# Single-residue swaps in a minibinder against thioredoxin

The target is thioredoxin, a small redox protein that reduces disulfide bonds in other proteins.

Target sequence: MSEDITSVDDQSFNSEVISCKGFVLVDFWAEWCRPCKSLMPYIEQLARDKKGKVKVCKFNVDGETDVPSKYGIQSIPTLIIFQDGKEIARKVGIINDLSSWVNNKIS

Starting minibinder, 88 residues: DPIRELADYFASPLFYRVFMGERGAAEGKSPREKLRWVLENMPGMPPEDREMHLSRYRNLSPEGKEEFLRIFDRGYREFLEYEERKRQ

Folding the sequences together gives this model.
């Protein structure tokens, strides 16, 4: 388990993601999603590498409907980057070279 | 296993529809018809991501495409059974 990743849900999303200044990466996932679980070690490494620069959150969509509906989540894994509470990028599905994608978007 | 990863990816929109209560989207469809539906109904997916996944599928050998389809269809049916048991 990673102490550098914040678990968020419908109730905490605003305070942890939207109200956060700077960059936040949110990983939308579920236990039934094998690609999501395969991506998790790379999300964990990113969280360590970008500590203090990008806040990394994970959102388990199982049993949560409000945030996934608001942001049009229709497939997972989905990664969304927020800057100052506004979505600036998203990536859906198989994610090759996560680090390069994030670096490109926050530069 | 690259083929399994790709099949799981293409099944995810169907899983999500079932999870959100829209079981009829794939009801009664053959494995090829389900795949076509996913290819035509990948909303919210950036074009770059969509094209990368399609390219990986198109580059599979004929045997790879056959294996993909078996894994894809099996995953969907197993997920439906999981959801039905969970609701009971």
């Amino acid at each position: 388990m990673s102490e550098d990743i914040t678990s968020v849900d419908d109730q905490s999303f605003n305070s942890e993601v939207i109200s956060c200044k700077g960059f936040v990466l949110v990983d939308f996932w579920a236990e039934w999603c094998r690609p999501c679980k395969s991506l998790m070690p790379y999300i964990e490494q990113l969280a360590r590498d970008k500590k203090g620069k990008v806040k990394v959150c994970k959102f388990n969509v199982d049993g949560e409907t409000d945030v996934p509906s608001k942001y049009g989540i229709q497939s997972i894994p989905t990664l969304i980057i927020f800057q100052d509470g506004k979505e600036i990028a998203r990536k859906v599905g198989i994610i090759n070279d996560l680090s390069s994608w994030v670096n490109n978007k926050i530069s | 296993d690259p083929i399994r990863e790709l099949a799981d990816y293409f099944a995810s929109p169907l899983f999500y529809r079932v999870f959100m209560g829209e079981r009829g989207a794939a009801e009664g469809k053959s494995p090829r018809e389900k795949l076509r539906w996913v290819l035509e109904n990948m909303p919210g997916m950036p074009p770059e991501d969509r094209e990368m996944h399609l390219s990986r599928y198109r580059n599979l050998s004929p045997e790879g495409k056959e294996e993909f389809l078996r894994i894809f269809d099996r995953g969907y049916r197993e997920f439906l059974e999981y959801e039905e048991r969970k609701r009971q």

The site covers the target's active-site region, Glu31 to Pro35, and neighbouring surfaces around Val61 and Asp62, Ile73 to Pro77, and Arg90 to Ile94. The binder faces it with helices 1, 3 and 4 and the loop before helix 3. All structures and binding effects here are inferred by computation, not measured.

Each mutant makes one swap in the current lead, the best design so far, which at first is the starting design.

## 1. His53→Leu

Binder His53, in helix 3, rests against target Gly93 and Ile94 and hydrogen-bonds to the Ile94 backbone. Leucine here is predicted to be severely damaging and is not kept. The mutant cannot be placed reliably on the target. Leucine can pack but its side chain cannot hydrogen-bond, so the polar link to the backbone probably matters.

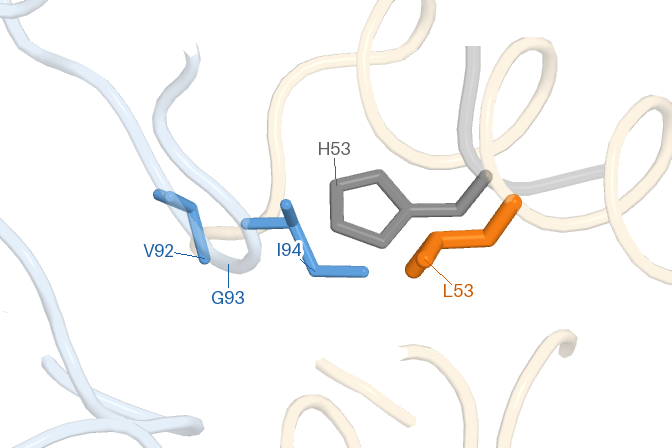
His53→Leu, laid onto the earlier design's pose, with the old side chain gray, the new one orange, and target Val92, Gly93 and Ile94 blue. These views use one predicted model apiece and draw its polar contacts as dashes; the discussion ignores those that don't recur across predictions.

## 2. Pro43→Arg

Pro43, in the binder's loop, lies against target Gln74. The swap to arginine is predicted to be tolerated, and the current lead stands. Arg43 only grazes Gln74, and binder Arg56 loses contact with target Ile94. Neither of the original contacts seems to contribute much.

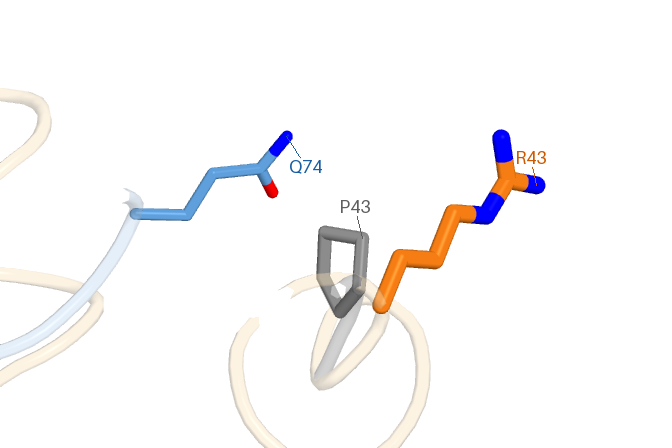
Pro43→Arg beside target Gln74.

## 3. Glu5→Asn

In helix 1, binder Glu5 makes marginal contact with target Ile94. Asparagine is predicted to be highly damaging, so glutamate stays. No dependable binding arrangement emerges for the mutant. So slight a contact does not explain the result; asparagine's poor helix propensity may instead unsettle helix 1.

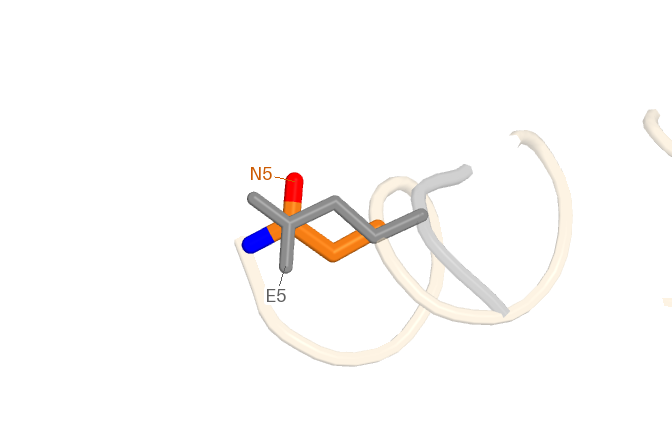
Glu5→Asn, with no target residue close enough to draw.

## 4. Phe15→Ser

Binder Phe15, in helix 1, packs against target Trp32. Replacing it with serine is predicted to be strongly advantageous, and this mutant becomes the current lead. Ser15 still touches Trp32, while binder Tyr82 gains contact with target Glu31 and binder Arg56 leaves target Ile94. A smaller side chain may let the bulky tryptophan settle more comfortably against the binder.

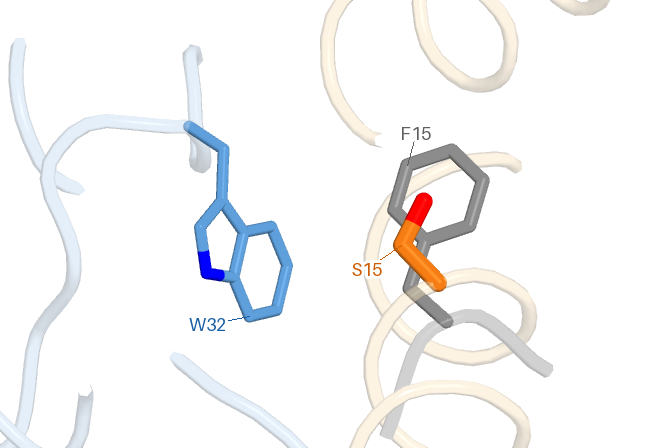
Phe15→Ser beside target Trp32.

## 5. Glu78→Tyr

From helix 4 of the current lead, Glu78 forms a salt bridge with target Arg34. The tyrosine swap is predicted to be severely damaging and is set aside. Tyr78 contacts target Trp32 and Arg34 and hydrogen-bonds to target Lys37. Binder Arg56 returns to target Ile94, but binder Lys86 stops packing against target Asp62. The added contacts apparently cannot make up for the lost charge pair.

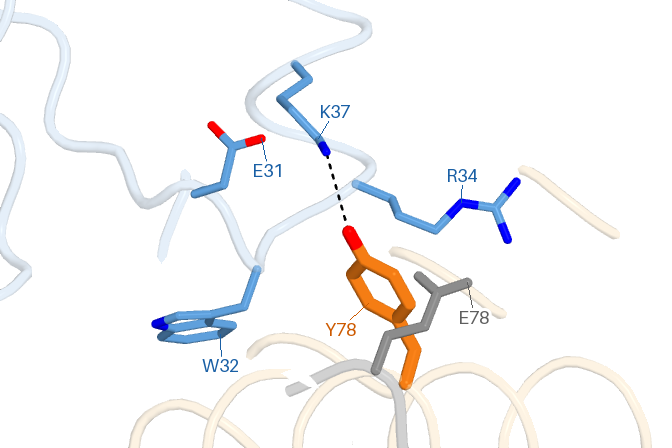
Glu78→Tyr with target Glu31, Trp32, Arg34 and Lys37.

## 6. Tyr16→Arg

Binder Tyr16, in helix 1, sits among target Trp32, Val61 and Ile73 to Ile76, with a hydrogen bond to the Ile73 backbone. Arginine is predicted to be damaging, leaving the current lead unchanged. Arg16 keeps the hydrogen bond but packs only against Gln74. Losses elsewhere include the salt bridge from binder Glu78 to target Arg34. A flexible, charged chain probably fills this largely nonpolar pocket less well than a ring.

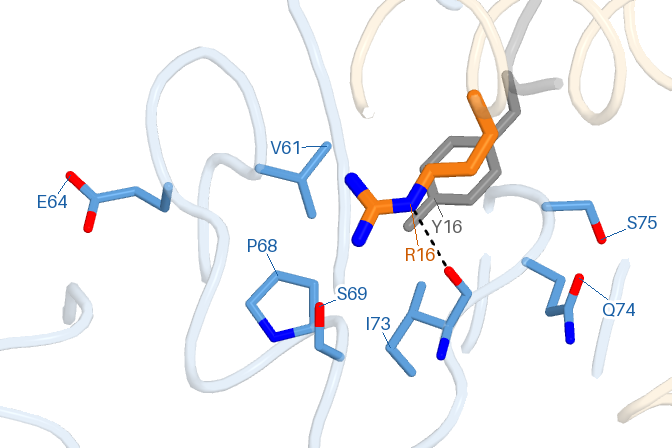
Tyr16→Arg with target residues including Val61, Ile73, Gln74 and Ser75.

## 7. Leu6→Val

Leu6, in binder helix 1, just brushes target Ile94. Shortening it to valine is predicted to be damaging, and leucine is retained. Val6 has no consistent target contact. Binder Tyr9 also loses its packing with target Pro35 and Pro77, as does binder His53 with Ile94. The effect looks indirect: β-branched valine suits helices less well and may shift how helix 1 sits.

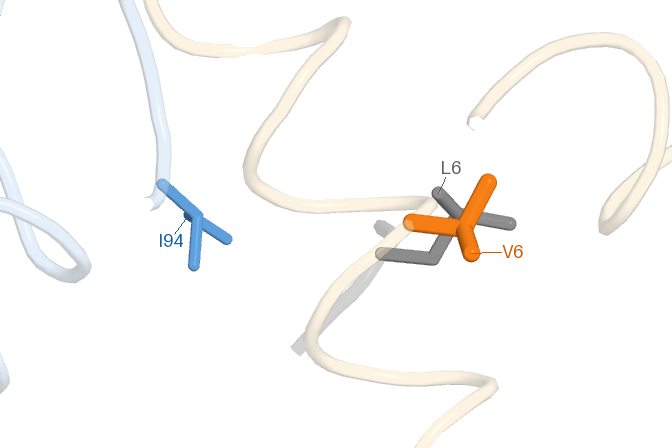
Leu6→Val near target Ile94.

## 8. Pro43→Gly

In the current lead, loop residue Pro43 has no persistent contact with the target. Glycine is predicted to be advantageous, and the swap is carried forward. Gly43 skims target Gln74, and binder Pro46 loses contact with target Val92, neither of which explains the gain. Since arginine made no difference in an earlier background, glycine's particular backbone freedom may matter more than the removal of proline.

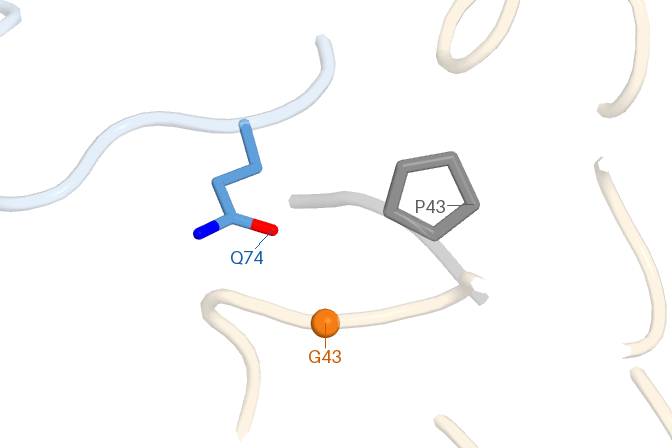
Pro43→Gly near target Gln74, with the old binder laid onto the new pose.

## 9. Ser15→Phe

Binder Ser15 touches target Trp32, and this swap restores the starting residue in helix 1. The reversal is predicted to be highly damaging, so serine remains. Phe15 also contacts Trp32, and binder Asp8 gains contact with target Pro35. However, target Asp62 loses its hydrogen bond from binder Tyr82 and its packing with binder Lys86. Together with mutant 4, this suggests that a large ring here hinders helix 4 from seating well.

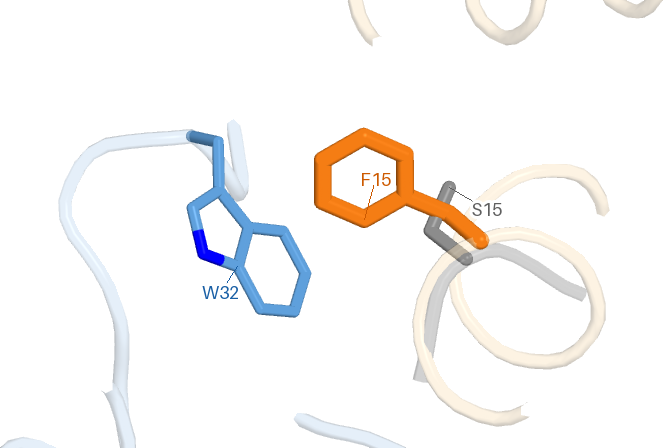
Ser15→Phe beside target Trp32.

## 10. Gly64→Glu

Binder Gly64 lies in helix 4 and makes no regular contact with the target. Glutamate is predicted to be tolerated but, offering no clear gain, is not adopted. The new side chain does not engage the target either, so its charge probably lies too far from the site to matter.

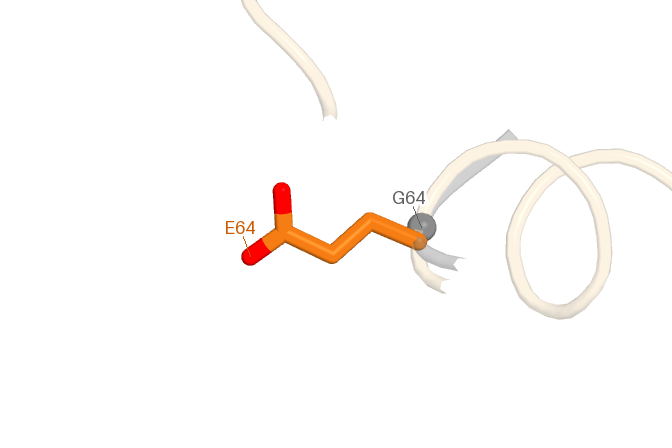
Gly64→Glu, with no target residue near enough to show.

## 11. Tyr16→Asn

In the current lead, Tyr16 of helix 1 nestles against target Trp32, Val61 and Ile73 to Ser75. Asparagine in its place is predicted to be severely damaging and is dropped. The mutant's position on the target becomes uncertain. A short polar side chain likely leaves the pocket unfilled, whereas the longer arginine could still reach part of it.

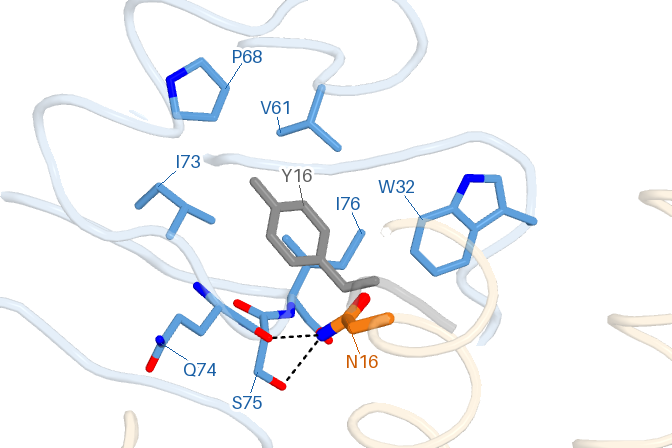
Tyr16→Asn with target Trp32, Val61, Pro68 and Ile73 to Ile76.

## 12. Glu83→Arg

Binder Glu83, in helix 4, holds a negative charge near the likewise negative target Asp62. Reversing that charge is predicted to be tolerated, with no change of lead. Arg83 forms no lasting contact with the target. Any repulsion it relieves is probably weak, perhaps because water screens the two acids.

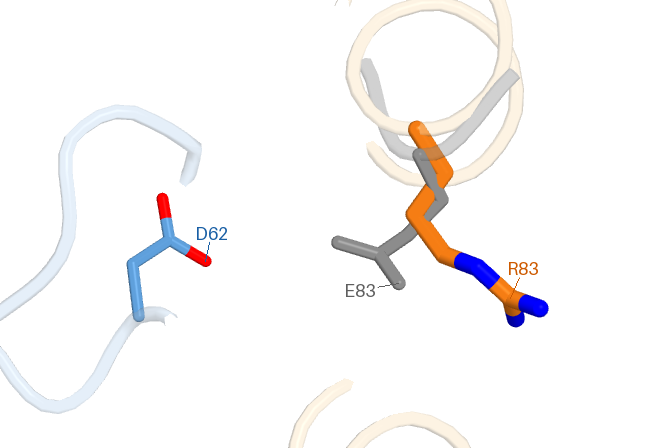
Glu83→Arg near target Asp62.

## 13. Pro13→Met

Pro13, within binder helix 1, contacts target Ser75. Methionine is predicted to be strongly advantageous, making this mutant the current lead. Met13 keeps the Ser75 contact. Its neighbour Ser12 now packs against target Cys33 and Pro35, while binder Tyr9 loses target Pro77. Proline cannot donate a helical backbone hydrogen bond, so replacing it may let helix 1 fit the active site better. Whether methionine specifically is needed is untested.

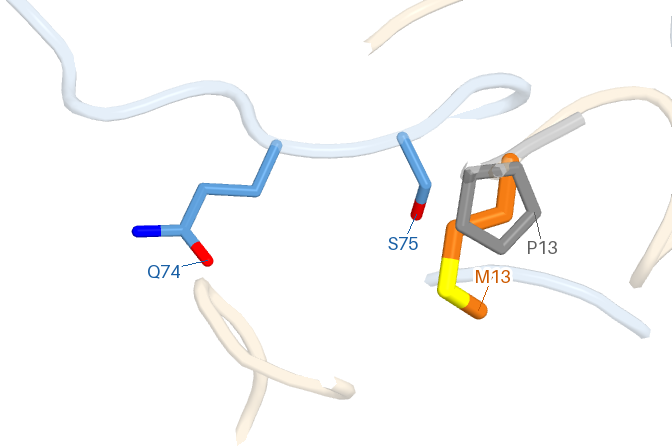
Pro13→Met beside target Gln74 and Ser75.

## 14. Tyr16→Phe

Binder Tyr16 contacts target Trp32, Val61 and Ile73 to Ile76 and hydrogen-bonds to the Ile73 backbone. Removing its hydroxyl is predicted to be tolerated, though the current lead keeps tyrosine. Phe16 loses the hydrogen bond and preserves all the packing. Alongside the arginine and asparagine mutants, this points to the aromatic ring as the important feature.

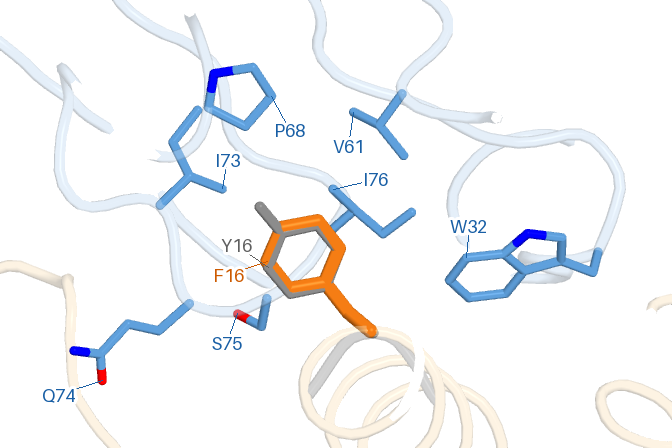
Tyr16→Phe with target Trp32, Val61, Pro68 and Ile73 to Ile76.

## 15. Tyr82→Arg

In helix 4, binder Tyr82 leans on target Glu31 and Trp32 and hydrogen-bonds to target Asp62. The arginine swap is predicted to be neutral and is not carried forward. Arg82 keeps only the Trp32 contact and pairs with neither acid. The tyrosine's contacts with those acids therefore appear dispensable.

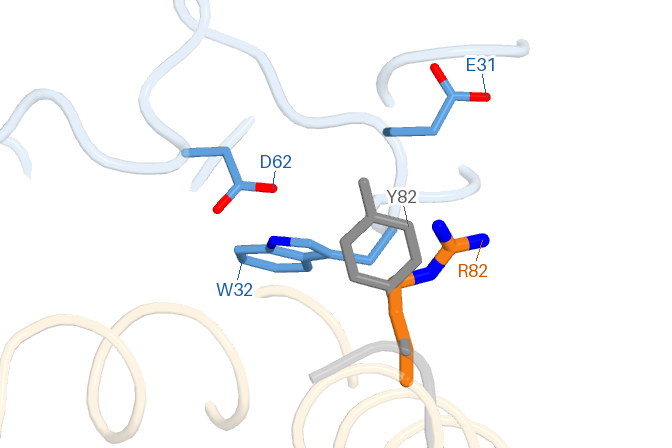
Tyr82→Arg with target Glu31, Trp32 and Asp62.

## 16. Phe19→Ser

Binder Phe19, in helix 1, lies across target Trp32, Val61 and Asp62. Trimming it to serine is predicted to be tolerated, and the current lead stays as it is. Ser19 keeps none of these contacts, so the packing alone does not explain the outcome. This ring may be more peripheral than that of binder Tyr16.

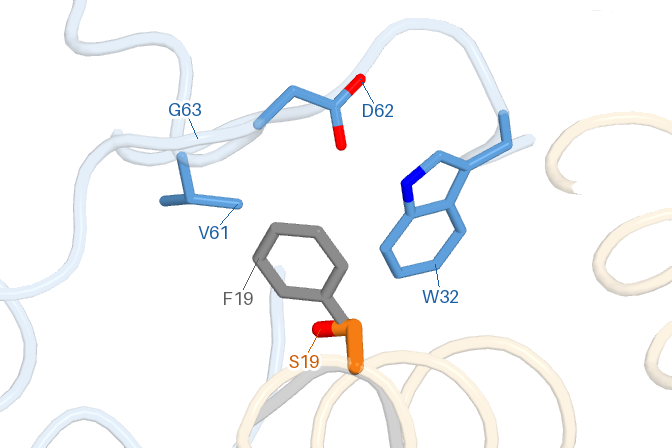
Phe19→Ser with target Trp32, Val61, Asp62 and Gly63.

## 17. Lys86→Leu

Near the end of helix 4, binder Lys86 forms a salt bridge with target Asp62. Leucine is predicted to be tolerated, without displacing the current lead. Leu86 does not engage the target, binder Tyr82 loses its hydrogen bond to Asp62, and binder Glu83 no longer sits near that acid. The bridge may be worth little, or reduced repulsion may offset its loss.

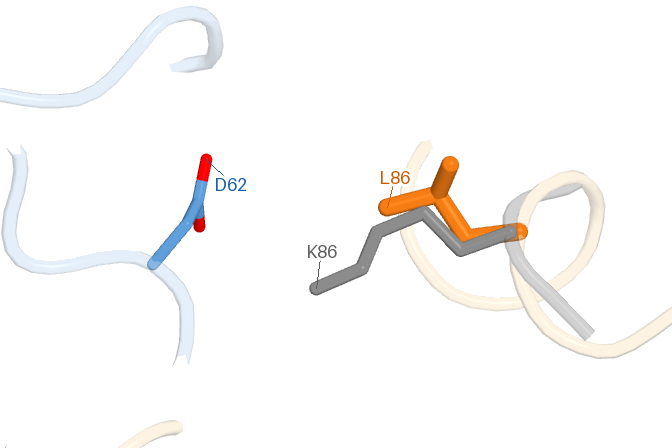
Lys86→Leu near target Asp62.

## The best design and what the target wants

The best design combines Phe15→Ser, Pro43→Gly and Pro13→Met. Together they are predicted to be strongly advantageous over the start, and the interface is modelled with confidence.

Final sequence: DPIRELADYFASMLSYRVFMGERGAAEGKSPREKLRWVLENMGGMPPEDREMHLSRYRNLSPEGKEEFLRIFDRGYREFLEYEERKRQ

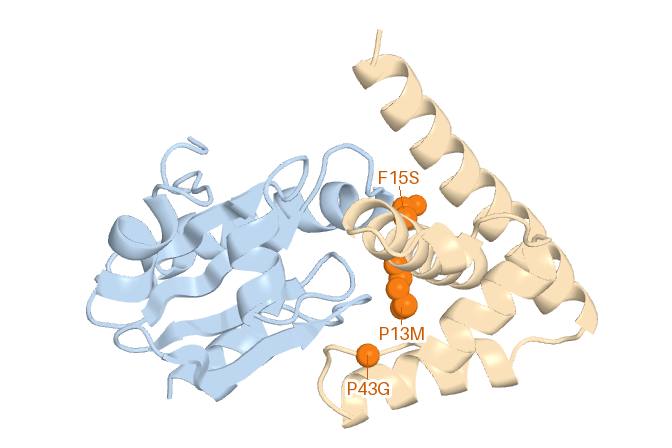
The final complex, with the target pale blue, the binder pale orange, and side chains that differ from the start as orange spheres.

The predictions favor an interface built around binder helix 1. It calls for an aromatic ring, tyrosine or phenylalanine, at position 16, in the pocket formed by target Trp32, Val61 and Ile73 to Ile76. A small residue such as serine suits position 15, beside target Trp32. On either side, the predictions favor binder His53, hydrogen-bonded to the backbone of target Ile94, and an acidic residue at binder position 78, paired with target Arg34.

The binder's backbone shape appears to matter too, with helix-friendly Glu5, Leu6 and Met13 and a flexible Gly43 in the loop all preferred. Binder positions 19, 64, 82, 83 and 86 each accept the one swap tried, suggesting that no single contact with target Asp62 is essential.

In the binder, the predictions argue against proline at 13, a bulky ring at 15, polar non-aromatic side chains at 16, poorer helix formers at 5 and 6, and giving up the hydrogen bond at 53 or the salt bridge at 78 for a more hydrophobic side chain.